The target was a phospholipid scramblase-related protein from Nocardioidaceae, possibly a single domain of it.

Target sequence: MQKIEVASIAGGADLAILSEPVLVINQKGKLVELRAEYAIYDRNGLQVAAVRGKRLSSRMQVVDMEGRPLFDLRRESNLLTSKVVVADEYGGKTGRIVPSMNPNKKDRRFKLEDAGNKLIGAVHSDDRGRHRDFHVQDTGGSVVARITKTRASLAKELFTKGDNYVVEFPGHVTGPLRLLSIAAALVVDTAFHQR

Starting nanobody (the binder), numbered sequentially along the chain: QVQLQESGGGSVQAGGSLTLSCAASGYTISSFNNGWFRQAPGKENEGVAAISASDGSTTYADSVKGRFTISRDNAKDTVYLRMNSLKPEDTAIYYCASVRPEDDKAGYYPYWGQGTQVTVSS

The predicted pose of the binder on its target:
């Protein structure tokens, strides 16, 4: 396996996280040297990133295996707001994740906005009340990612027990929407699931 | 069963005042963070004011600071929103919402009222 394939994709971050068709986010990250709360693996069980920062903190930072920033999430929240701003490895705003709190609907959604706060997608729950299955749509209605919480989920031989979020990209989504889809998996975990 | 019911909405002219009430049943309101949210036609739901269960501290949206006041009466299990100096931009359906402090994650409020209409004419 070549780590160089990670660097072959434009975008400035660790390129595996931006190009892999499946990412597995495991809450019980094992990399003590990175002080991670989550580990992110490709579909073969190779760890490609780590997430620093506690689930309830105002900031989570996604780093590569050398500790270099890939992107970060900053919660801009108080009792009234729950926005999450996503910044790239240069500190530039990539976009934000904004809860859609419609009291007349049972489904809870998150809006995905670009750096100019323009809507570019949304996260929809697919399993009413359980919040374990989600899909990400662009503004045209196309599904660009699926997010599934699973217990003891295995890309067979490489993942042990514990909760995992599997993020699947059926197409080749790129740019802000790709990054926001990955960030959304972390946001839905903190929004719907307590330890 | 947790229930929230808003009242006190109506129509007023710009510069007027209204006080909204949110009656809670099925729980003790002092054990919850309480908030007011609003949704104008064609716009997103936005936070207006909230009051903390733990210390009674209040939070306001910038657009309403100095004009709106949230309060609660724990004996009546009721949360209030006093709205002064109303503007046409304040026209919206207003909702009260509640969350236990230990469940306040990513700004998610699980309990909502049905809403009450506030209309401010020029």
């Amino acid at each position: 396996m070549q780590k160089i394939e990670v660097a072959s994709i434009a975008g400035g971050a660790d390129l595996a996280i931006l190009s892999e068709p499946v990412l597995v986010i495991n809450q019980k990250g094992k990399l003590v040297e990175l002080r991670a709360e989550y580990a992110i693996y490709d579909r073969n069980g190779l760890q490609v990133a780590a997430v620093r920062g506690k689930r309830l903190s105002s900031r989570m930072q996604v780093v590569d295996m050398e500790g270099r920033p890939l992107f970060d999430l900053r919660r801009e929240s108080n009792l009234l707001t729950s926005k999450v701003v996503v910044a790239d490895e240069y500190g530039g705003k990539t976009g934000r994740i904004v809860p859609s709190m419609n009291p007349n609907k049972k489904d809870r959604r998150f809006k995905l906005e670009d750096a100019g706060n323009k809507l570019i997608g949304a996260v929809h729950s697919d399993d009413r009340g359980r919040h374990r299955d989600f899909h990400v749509q662009d503004t045209g209605g196309s599904v660009v990612a699926r997010i599934t919480k699973t217990r003891a989920s295995l890309a067979k031989e490489l993942f042990t027990k514990g909760d995992n979020y599997v993020v699947e990209f059926p197409g080749h989504v790129t740019g802000p929407l790709r990054l926001l889809s990955i960030a959304a998996a972390l946001v839905v975990d903190t929004a719907f699931h307590q330890r | 069963q947790v229930q929230l019911q808003e009242s006190g909405g109506g129509s007023v002219q710009a510069g007027g005042s209204l006080t909204l009430s949110c009656a809670a049943s099925g729980y003790t309101i002092s054990s919850f963070n309480n908030g007011w949210f609003r949704q104008a036609p064609g716009k997103e739901n936005e936070g207006v004011a909230a009051i903390s269960a733990s210390d009674g501290s209040t939070t306001y949206a910038d657009s309403v600071k100095g004009r709106f006041t949230i309060s609660r009466d724990n004996a009546k299990d009721t949360v209030y929103l006093r709205m002064n100096s109303l503007k046409p931009e304040d026209t919206a359906i207003y909702y009260c919402a509640s969350v236990r402090p230990e469940d306040d994650k990513a700004g998610y409020y699980p309990y909502w009222g049905q809403g009450t209409q506030v209309t401010v004419s020029s």

All structures and binding effects were predicted by computer, and none was measured.

The first mutant carried K105Y in CDR3 of the binder, where the lysine lay against the target's Gln194. It was predicted to bind about as readily as the starting design, which remained the template, the best design so far. The tyrosine rested on the target's Leu56 and Thr190 instead, apparently trading one contact for others of similar worth.

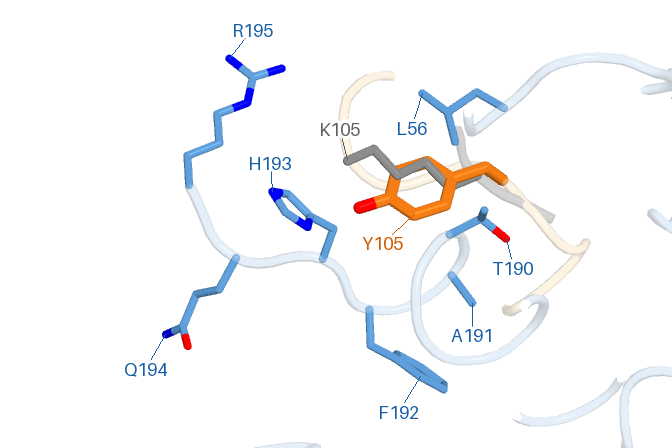
K105Y near the target's Leu56, Thr190 and Gln194, with the old side chain in gray, the new one in orange and target residues in blue. The close-ups each come from a single predicted structure, whose polar contacts are dashed; a bond that most other predictions lack is treated as absent in the text.

A50P altered a CDR2 alanine that nestled against the target's Leu79 and Leu80. Predicted engagement fell relative to the template, and the mutation was dropped. The mutant could not be placed reliably on the target. Proline restricts the backbone and removes an amide hydrogen, so it may have distorted a spot that suited a plain methyl group.

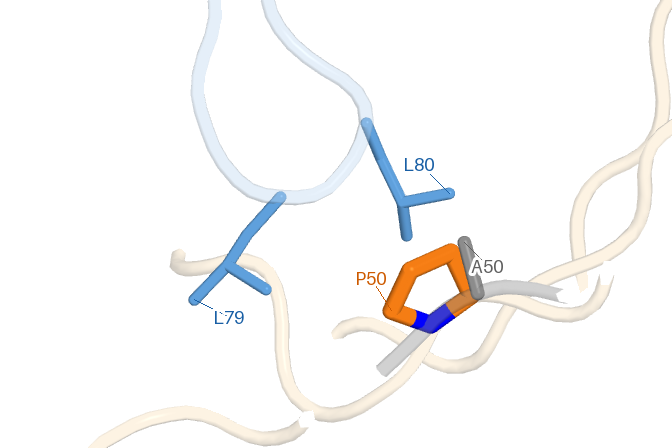
A50P beside the target's Leu79 and Leu80.

Next, A50P was paired with K105Q, replacing both the alanine by the target's leucines and the lysine by its Gln194. The pair made the binder inferior to the template in predicted binding. Again the binding position was uncertain. Since A50P had done this alone, little could be learned about the glutamine.

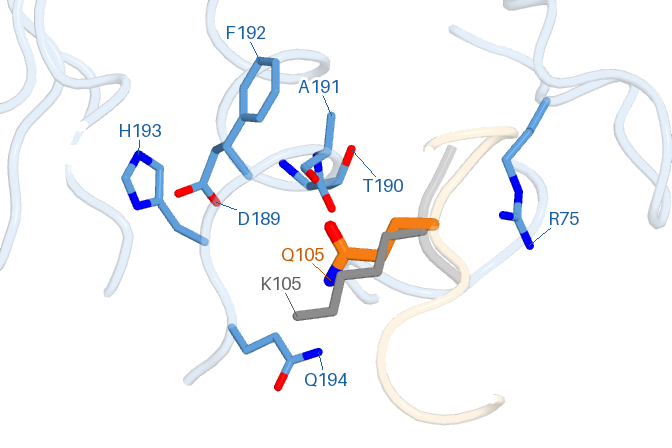
K105Q near the target's Thr190 and Gln194, with the mutant laid onto the template's pose.

F32Y and D104G changed a CDR1 phenylalanine with no consistent target contact and a CDR3 aspartate that only grazed the target's Leu79. Predicted affinity was neither gained nor lost, and the template stood. Neither new residue made a lasting contact, which suggested that these positions mattered little in this pose.

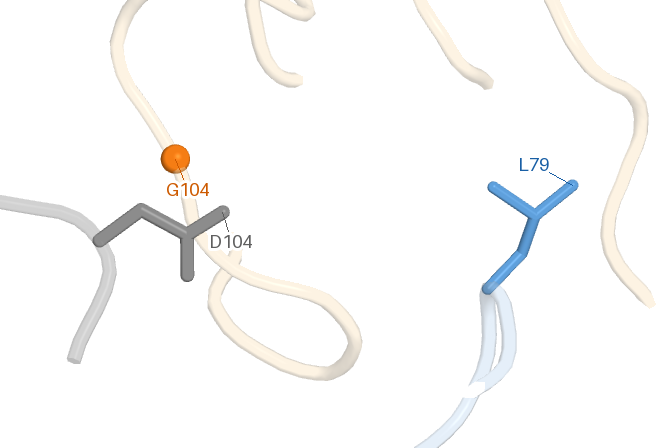
D104G near the target's Leu79.

S52D and Y108K replaced a CDR2 serine that brushed the target's Leu79 and a CDR3 tyrosine that leaned on the target's Arg108. Together they weakened predicted affinity and were discarded. No dependable pose emerged. An aspartate beside a leucine and a lysine beside an arginine could each have been unfavorable, but their effects were not separated.

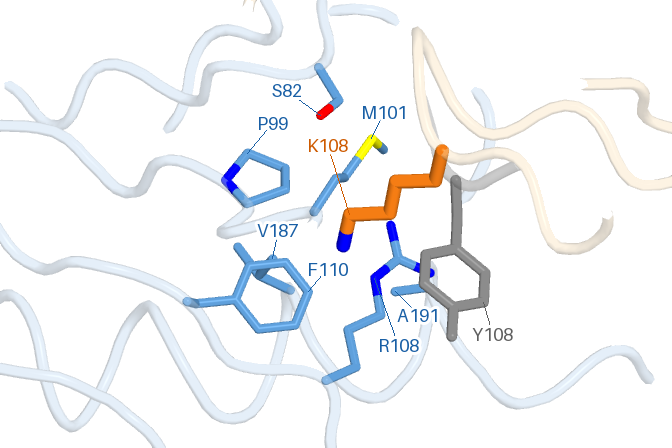
Y108K near the target's Met101 and Arg108, with the mutant laid onto the template's pose.

G107R and Y108L changed that same tyrosine and the glycine before it, which lightly touched the target's Thr81, Ser82 and Met101. Under these mutations predicted affinity went up, and the mutant became the template. The new Arg107 stretched along target residues Asn78 to Ser82 and hydrogen-bonded to the backbone of Asn78. Leu108 met the target's Met101, Arg108 and Phe192, although the binder's Asn33 lost contact with Leu79. The pair probably helped by covering more surface, with arginine supplying a hydrogen bond and leucine a nonpolar fit.

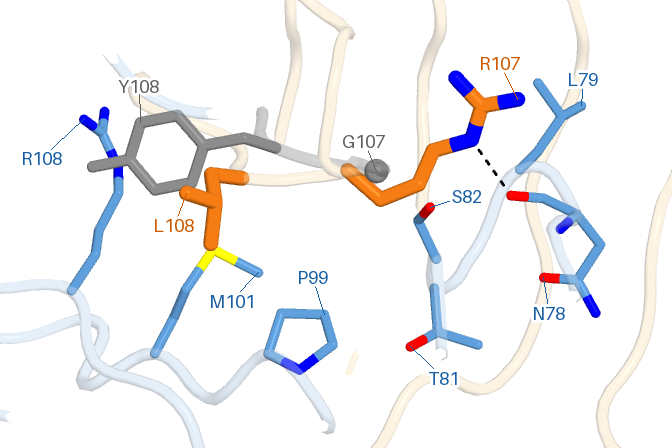
G107R and Y108L among the target's Asn78, Leu79, Thr81, Ser82, Met101 and Arg108.

D104Q and R107F replaced an aspartate that was now clear of the target and the arginine lying along its Asn78 to Ser82 stretch. The binder was predicted to bind less readily, so the template was kept. Gln104 skimmed the target's Asn78 and Leu79, while Phe107 turned to its Arg108, Ala191 and Phe192. In this setting, the new contacts apparently did not repay the loss of the arginine's.

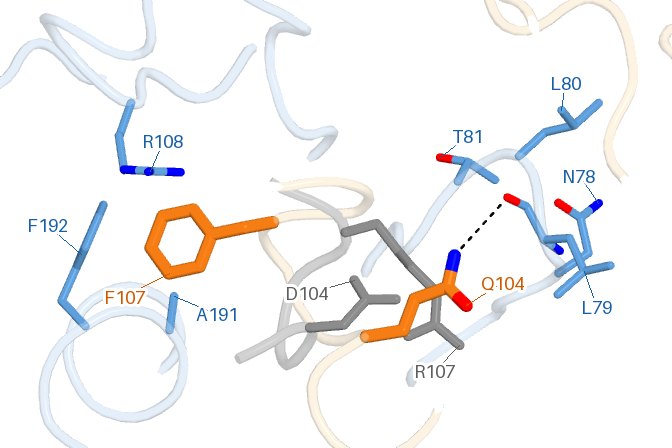
D104Q and R107F with the target's Asn78, Leu79, Arg108, Ala191 and Phe192.

L108Y restored the original tyrosine in place of the leucine that touched the target's Met101, Arg108 and Phe192. Modelled engagement was reduced, and the leucine stayed. The tyrosine made only a glancing contact with the target's Lys106, and the binder's Arg107 and Tyr109 lost their contacts with Leu80 and Met101, respectively. This single mutation showed that leucine contributed alongside Arg107, perhaps by fitting where a larger, polar-tipped ring could not.

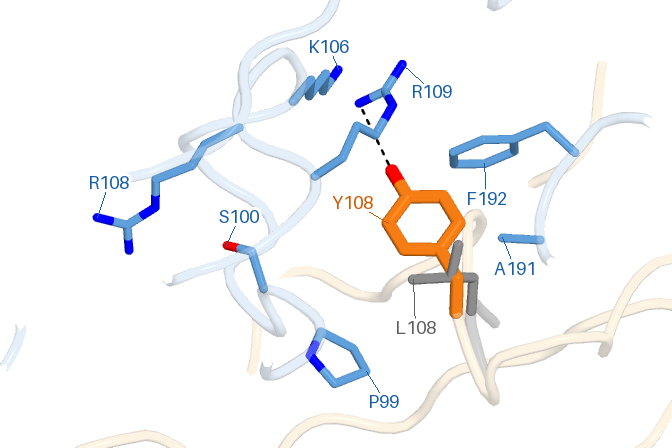
L108Y near the target's Lys106, Arg108 and Phe192.

R107Q and Y109V removed the arginine's contacts along the target's Asn78 to Ser82, together with a CDR3 tyrosine that hydrogen-bonded to the backbone of the target's Leu79 and lay against Met101. The mutant was predicted to be far inferior to the template and was set aside. The binder shifted, with the backbone of Gln107 bonding to the target's Arg75 and Val109 only brushing its Arg108, Phe110 and Ala191. Losing both hydrogen bonds to the Asn78 and Leu79 backbone was a likely cause.

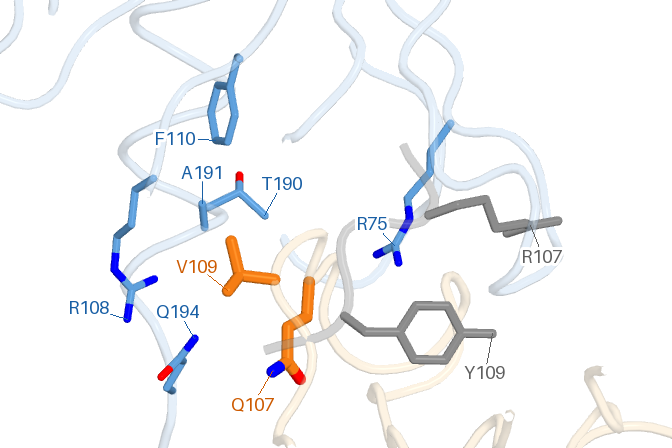
R107Q and Y109V near the target's Arg75, Arg108, Phe110 and Ala191, with the template laid onto the new pose.

K105G removed a lysine side chain that, in this template, rested on the target's Leu56. As a result, predicted affinity was lost, and the mutation was not kept. The glycine backbone bonded to the target's Arg75, but the binder's Arg107 lost its hold on Asn78 and Leu79. Added flexibility may have unsettled the particular loop shape on which the arginine relied.

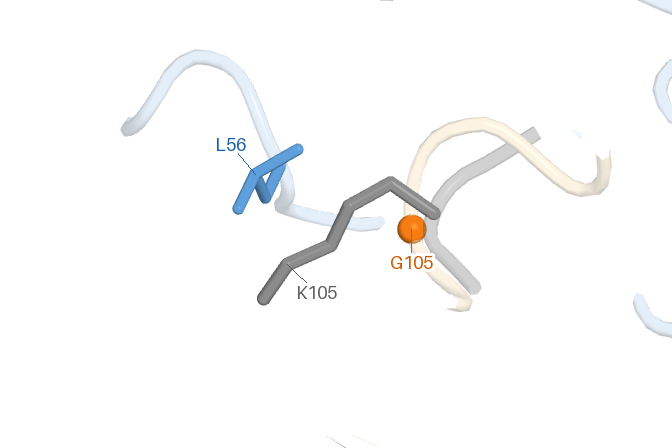
K105G near the target's Leu56, with the template laid onto the new pose.

R107W and Y109M again replaced the two binder residues bonded to the target backbone at Asn78 and Leu79. They sharply weakened predicted affinity, leaving the template unchanged. In a shifted pose, Trp107 found no stable contact, Met109 lay on the target's Phe192, and the binder's Leu108 left Met101 and Phe192. Nonpolar bulk seemed a poor substitute for those hydrogen bonds.

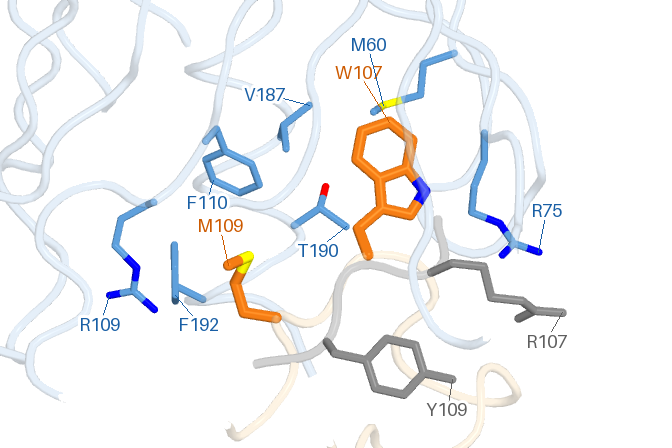
R107W and Y109M near the target's Arg75, Phe110 and Phe192, with the template laid onto the new pose.

R107Y and Y109V exchanged the same two hydrogen-bonding residues for tyrosine and valine. Predicted affinity went down steeply, and the pair was rejected. The pose was too uncertain for contacts to be read, but a tyrosine at 107 evidently did not make up for the residues removed.

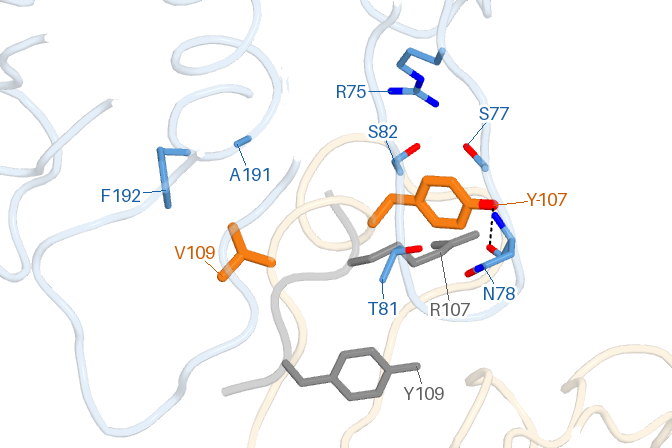
R107Y and Y109V near the target's Asn78, Ser82 and Phe192.

R107K and L108K put lysines in place of the arginine along the target's Asn78 to Ser82 and the leucine against its Met101, Arg108 and Phe192. The mutant was expected to bind much less readily and was not carried forward. Lys107 reached the target's Ser77 and Ser82 without the hydrogen bond, and Lys108 hardly met its Arg109 and Phe192. The binder's Glu44 also switched its salt bridge from the target's Lys111 to Arg108. Keeping a positive charge at 107 was not enough here, and adding one at 108 probably suited the nonpolar and basic surroundings poorly.

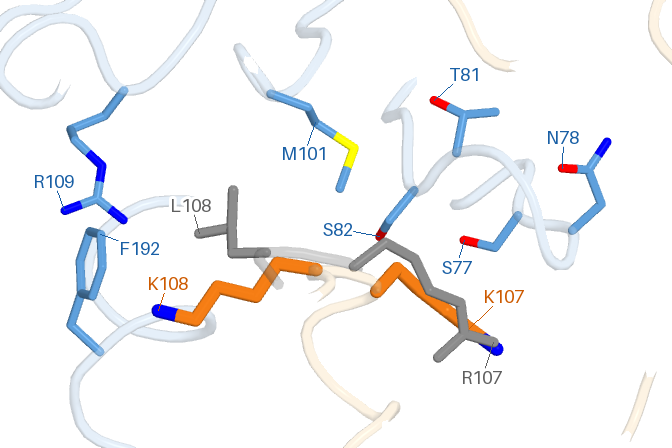
R107K and L108K near the target's Ser77, Ser82, Arg109 and Phe192.

I51A and Y109V changed a CDR2 isoleucine at the fringe of the target's Leu79 and the tyrosine bonded to that leucine's backbone. Predicted engagement was greatly reduced, and the template stood. The binder shifted, Ala51 made no regular contact, and Val109 lay on the target's Phe192. The binder's Arg107, though unchanged, lost its bond to Asn78. This pointed to Tyr109 as an anchor, although a structural cost from I51A could not be excluded.

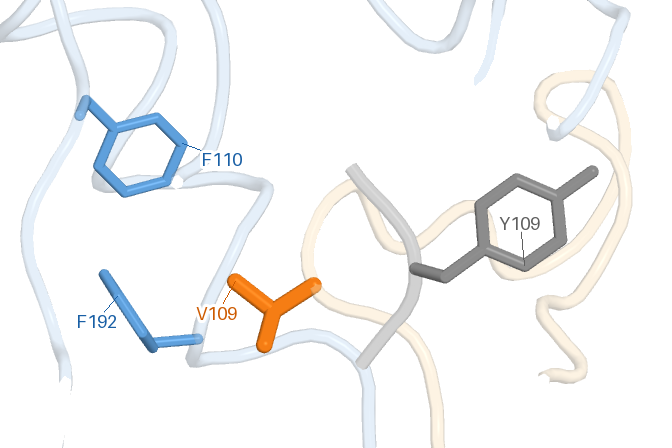
Y109V near the target's Phe110 and Phe192, with the template laid onto the new pose.

A50S and Y109F added a hydroxyl to the alanine against the target's Leu79 and Leu80 and took one from the tyrosine bonded to Leu79. In predicted binding the mutant was far inferior, and it was discarded. It had no trustworthy pose. Phenylalanine could not make the tyrosine's side-chain hydrogen bond, and serine brought a polar group next to two leucines, so either could have been responsible.

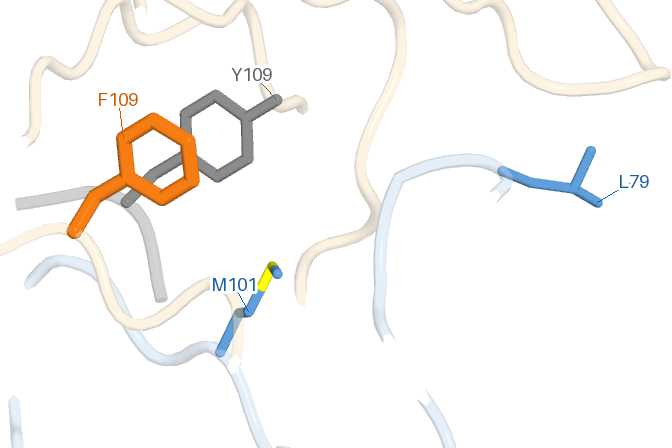
Y109F beside the target's Leu79 and Met101.

A106I and R107F replaced a CDR3 alanine touching the target's Ala191 and the arginine along its Asn78 to Ser82. Predicted affinity was gained, and this mutant became the template. The pose shifted so that Ile106 sat against the target's Arg75, Pro99, Phe110 and Ala191, with its backbone bonded to Ser82. Phe107 settled among the target's Pro99, Ser100, Arg108, Phe110, Ala191 and Phe192, and the binder's framework Phe37 picked up Leu80. R107F had fared worse when paired with D104Q, so its value seemed to depend on context. Isoleucine and phenylalanine probably filled this largely hydrophobic patch together, although A106I was never tried alone.

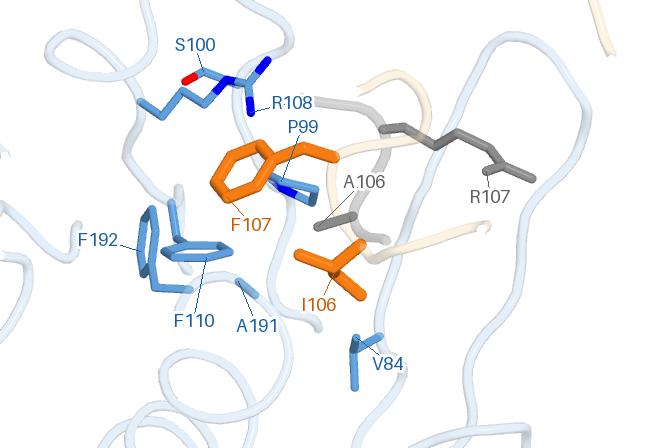
A106I and R107F among the target's Pro99, Arg108, Phe110, Ala191 and Phe192.

V99A shortened a CDR3 valine that had no persistent contact with the target. It improved predicted affinity and was taken into the template. The alanine made no steady contact either, so the contacts did not explain the gain. An indirect effect on the shape of the loop was possible.

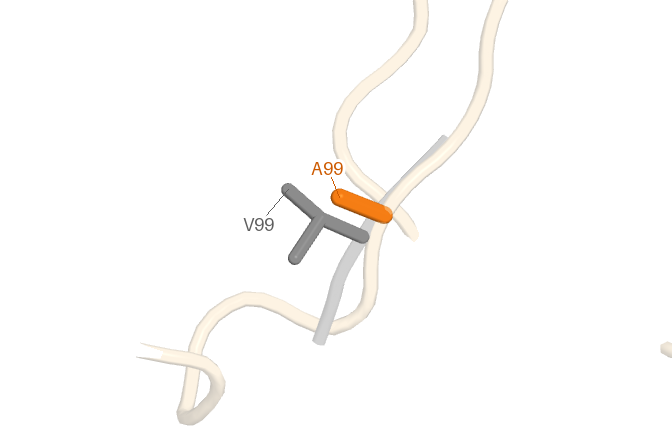
V99A, with no target residue close enough to be drawn.

D104Q and K105G changed two residues that now engaged the target's Arg75, the aspartate through a salt bridge and the lysine through its backbone. Predicted affinity held about steady, and the template was retained. Both new residues bonded to Arg75 through their backbones, while the binder's Ile106 lost a contact with Thr190. The salt bridge thus appeared dispensable. K105G had been costly in the Arg107 template, but here there was no arginine at 107 to dislodge, which may explain the difference.

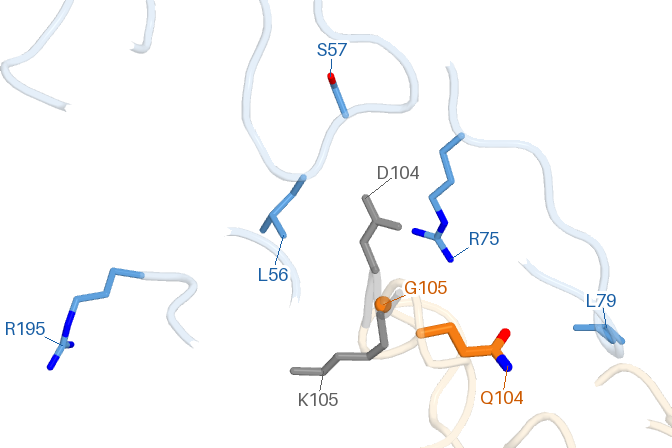
D104Q and K105G near the target's Leu56, Arg75 and Leu79.

The best design overall was therefore the template reached with V99A. It differed from the start by V99A, A106I, G107F and Y108L, and it was predicted to bind far better, with a confidently modelled interface.

Final sequence: QVQLQESGGGSVQAGGSLTLSCAASGYTISSFNNGWFRQAPGKENEGVAAISASDGSTTYADSVKGRFTISRDNAKDTVYLRMNSLKPEDTAIYYCASARPEDDKIFLYPYWGQGTQVTVSS

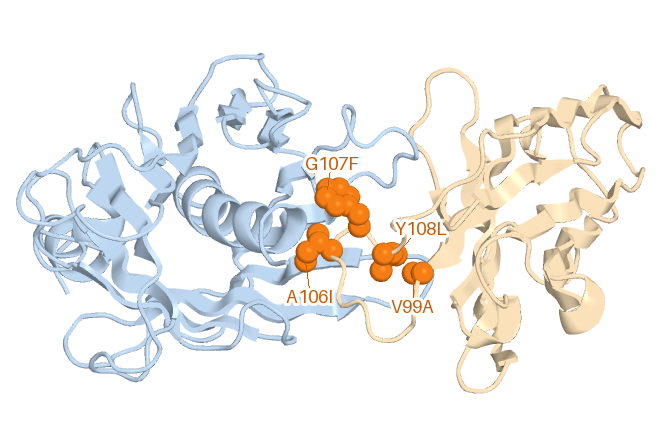
The final complex, with the target in pale blue, the binder in pale orange and the side chains that differ from the start as orange spheres.

The predictions favored a binder whose CDR3 covered the target's patch of Pro99, Phe110, Ala191 and Phe192 with hydrophobic side chains, here isoleucine at 106 together with phenylalanine at 107. They favored leucine at 108, which ended up against the target's Leu80 to Ser82 and Met101, and tyrosine at 109, hydrogen-bonded to the backbone of Leu79. Small alanines were preferred at 50, next to the target's two leucines, and at 99, away from the interface. Positions 104 and 105 were more tolerant in the final pose, where their backbones could engage the target's Arg75.

The framework also carried part of the modelled interface, although it was never varied. The binder's Phe37, Asn45, Tyr95 and Trp112 gathered around the target's Met101 and Pro103, and its Glu44 formed a salt bridge with Lys111.

The predictions argued against proline at 50, tyrosine in place of Leu108, and combinations that put lysine at 108 or serine at 50. Above all they argued for keeping Tyr109, since every mutant lacking it ranked far worse, though each also carried a second mutation.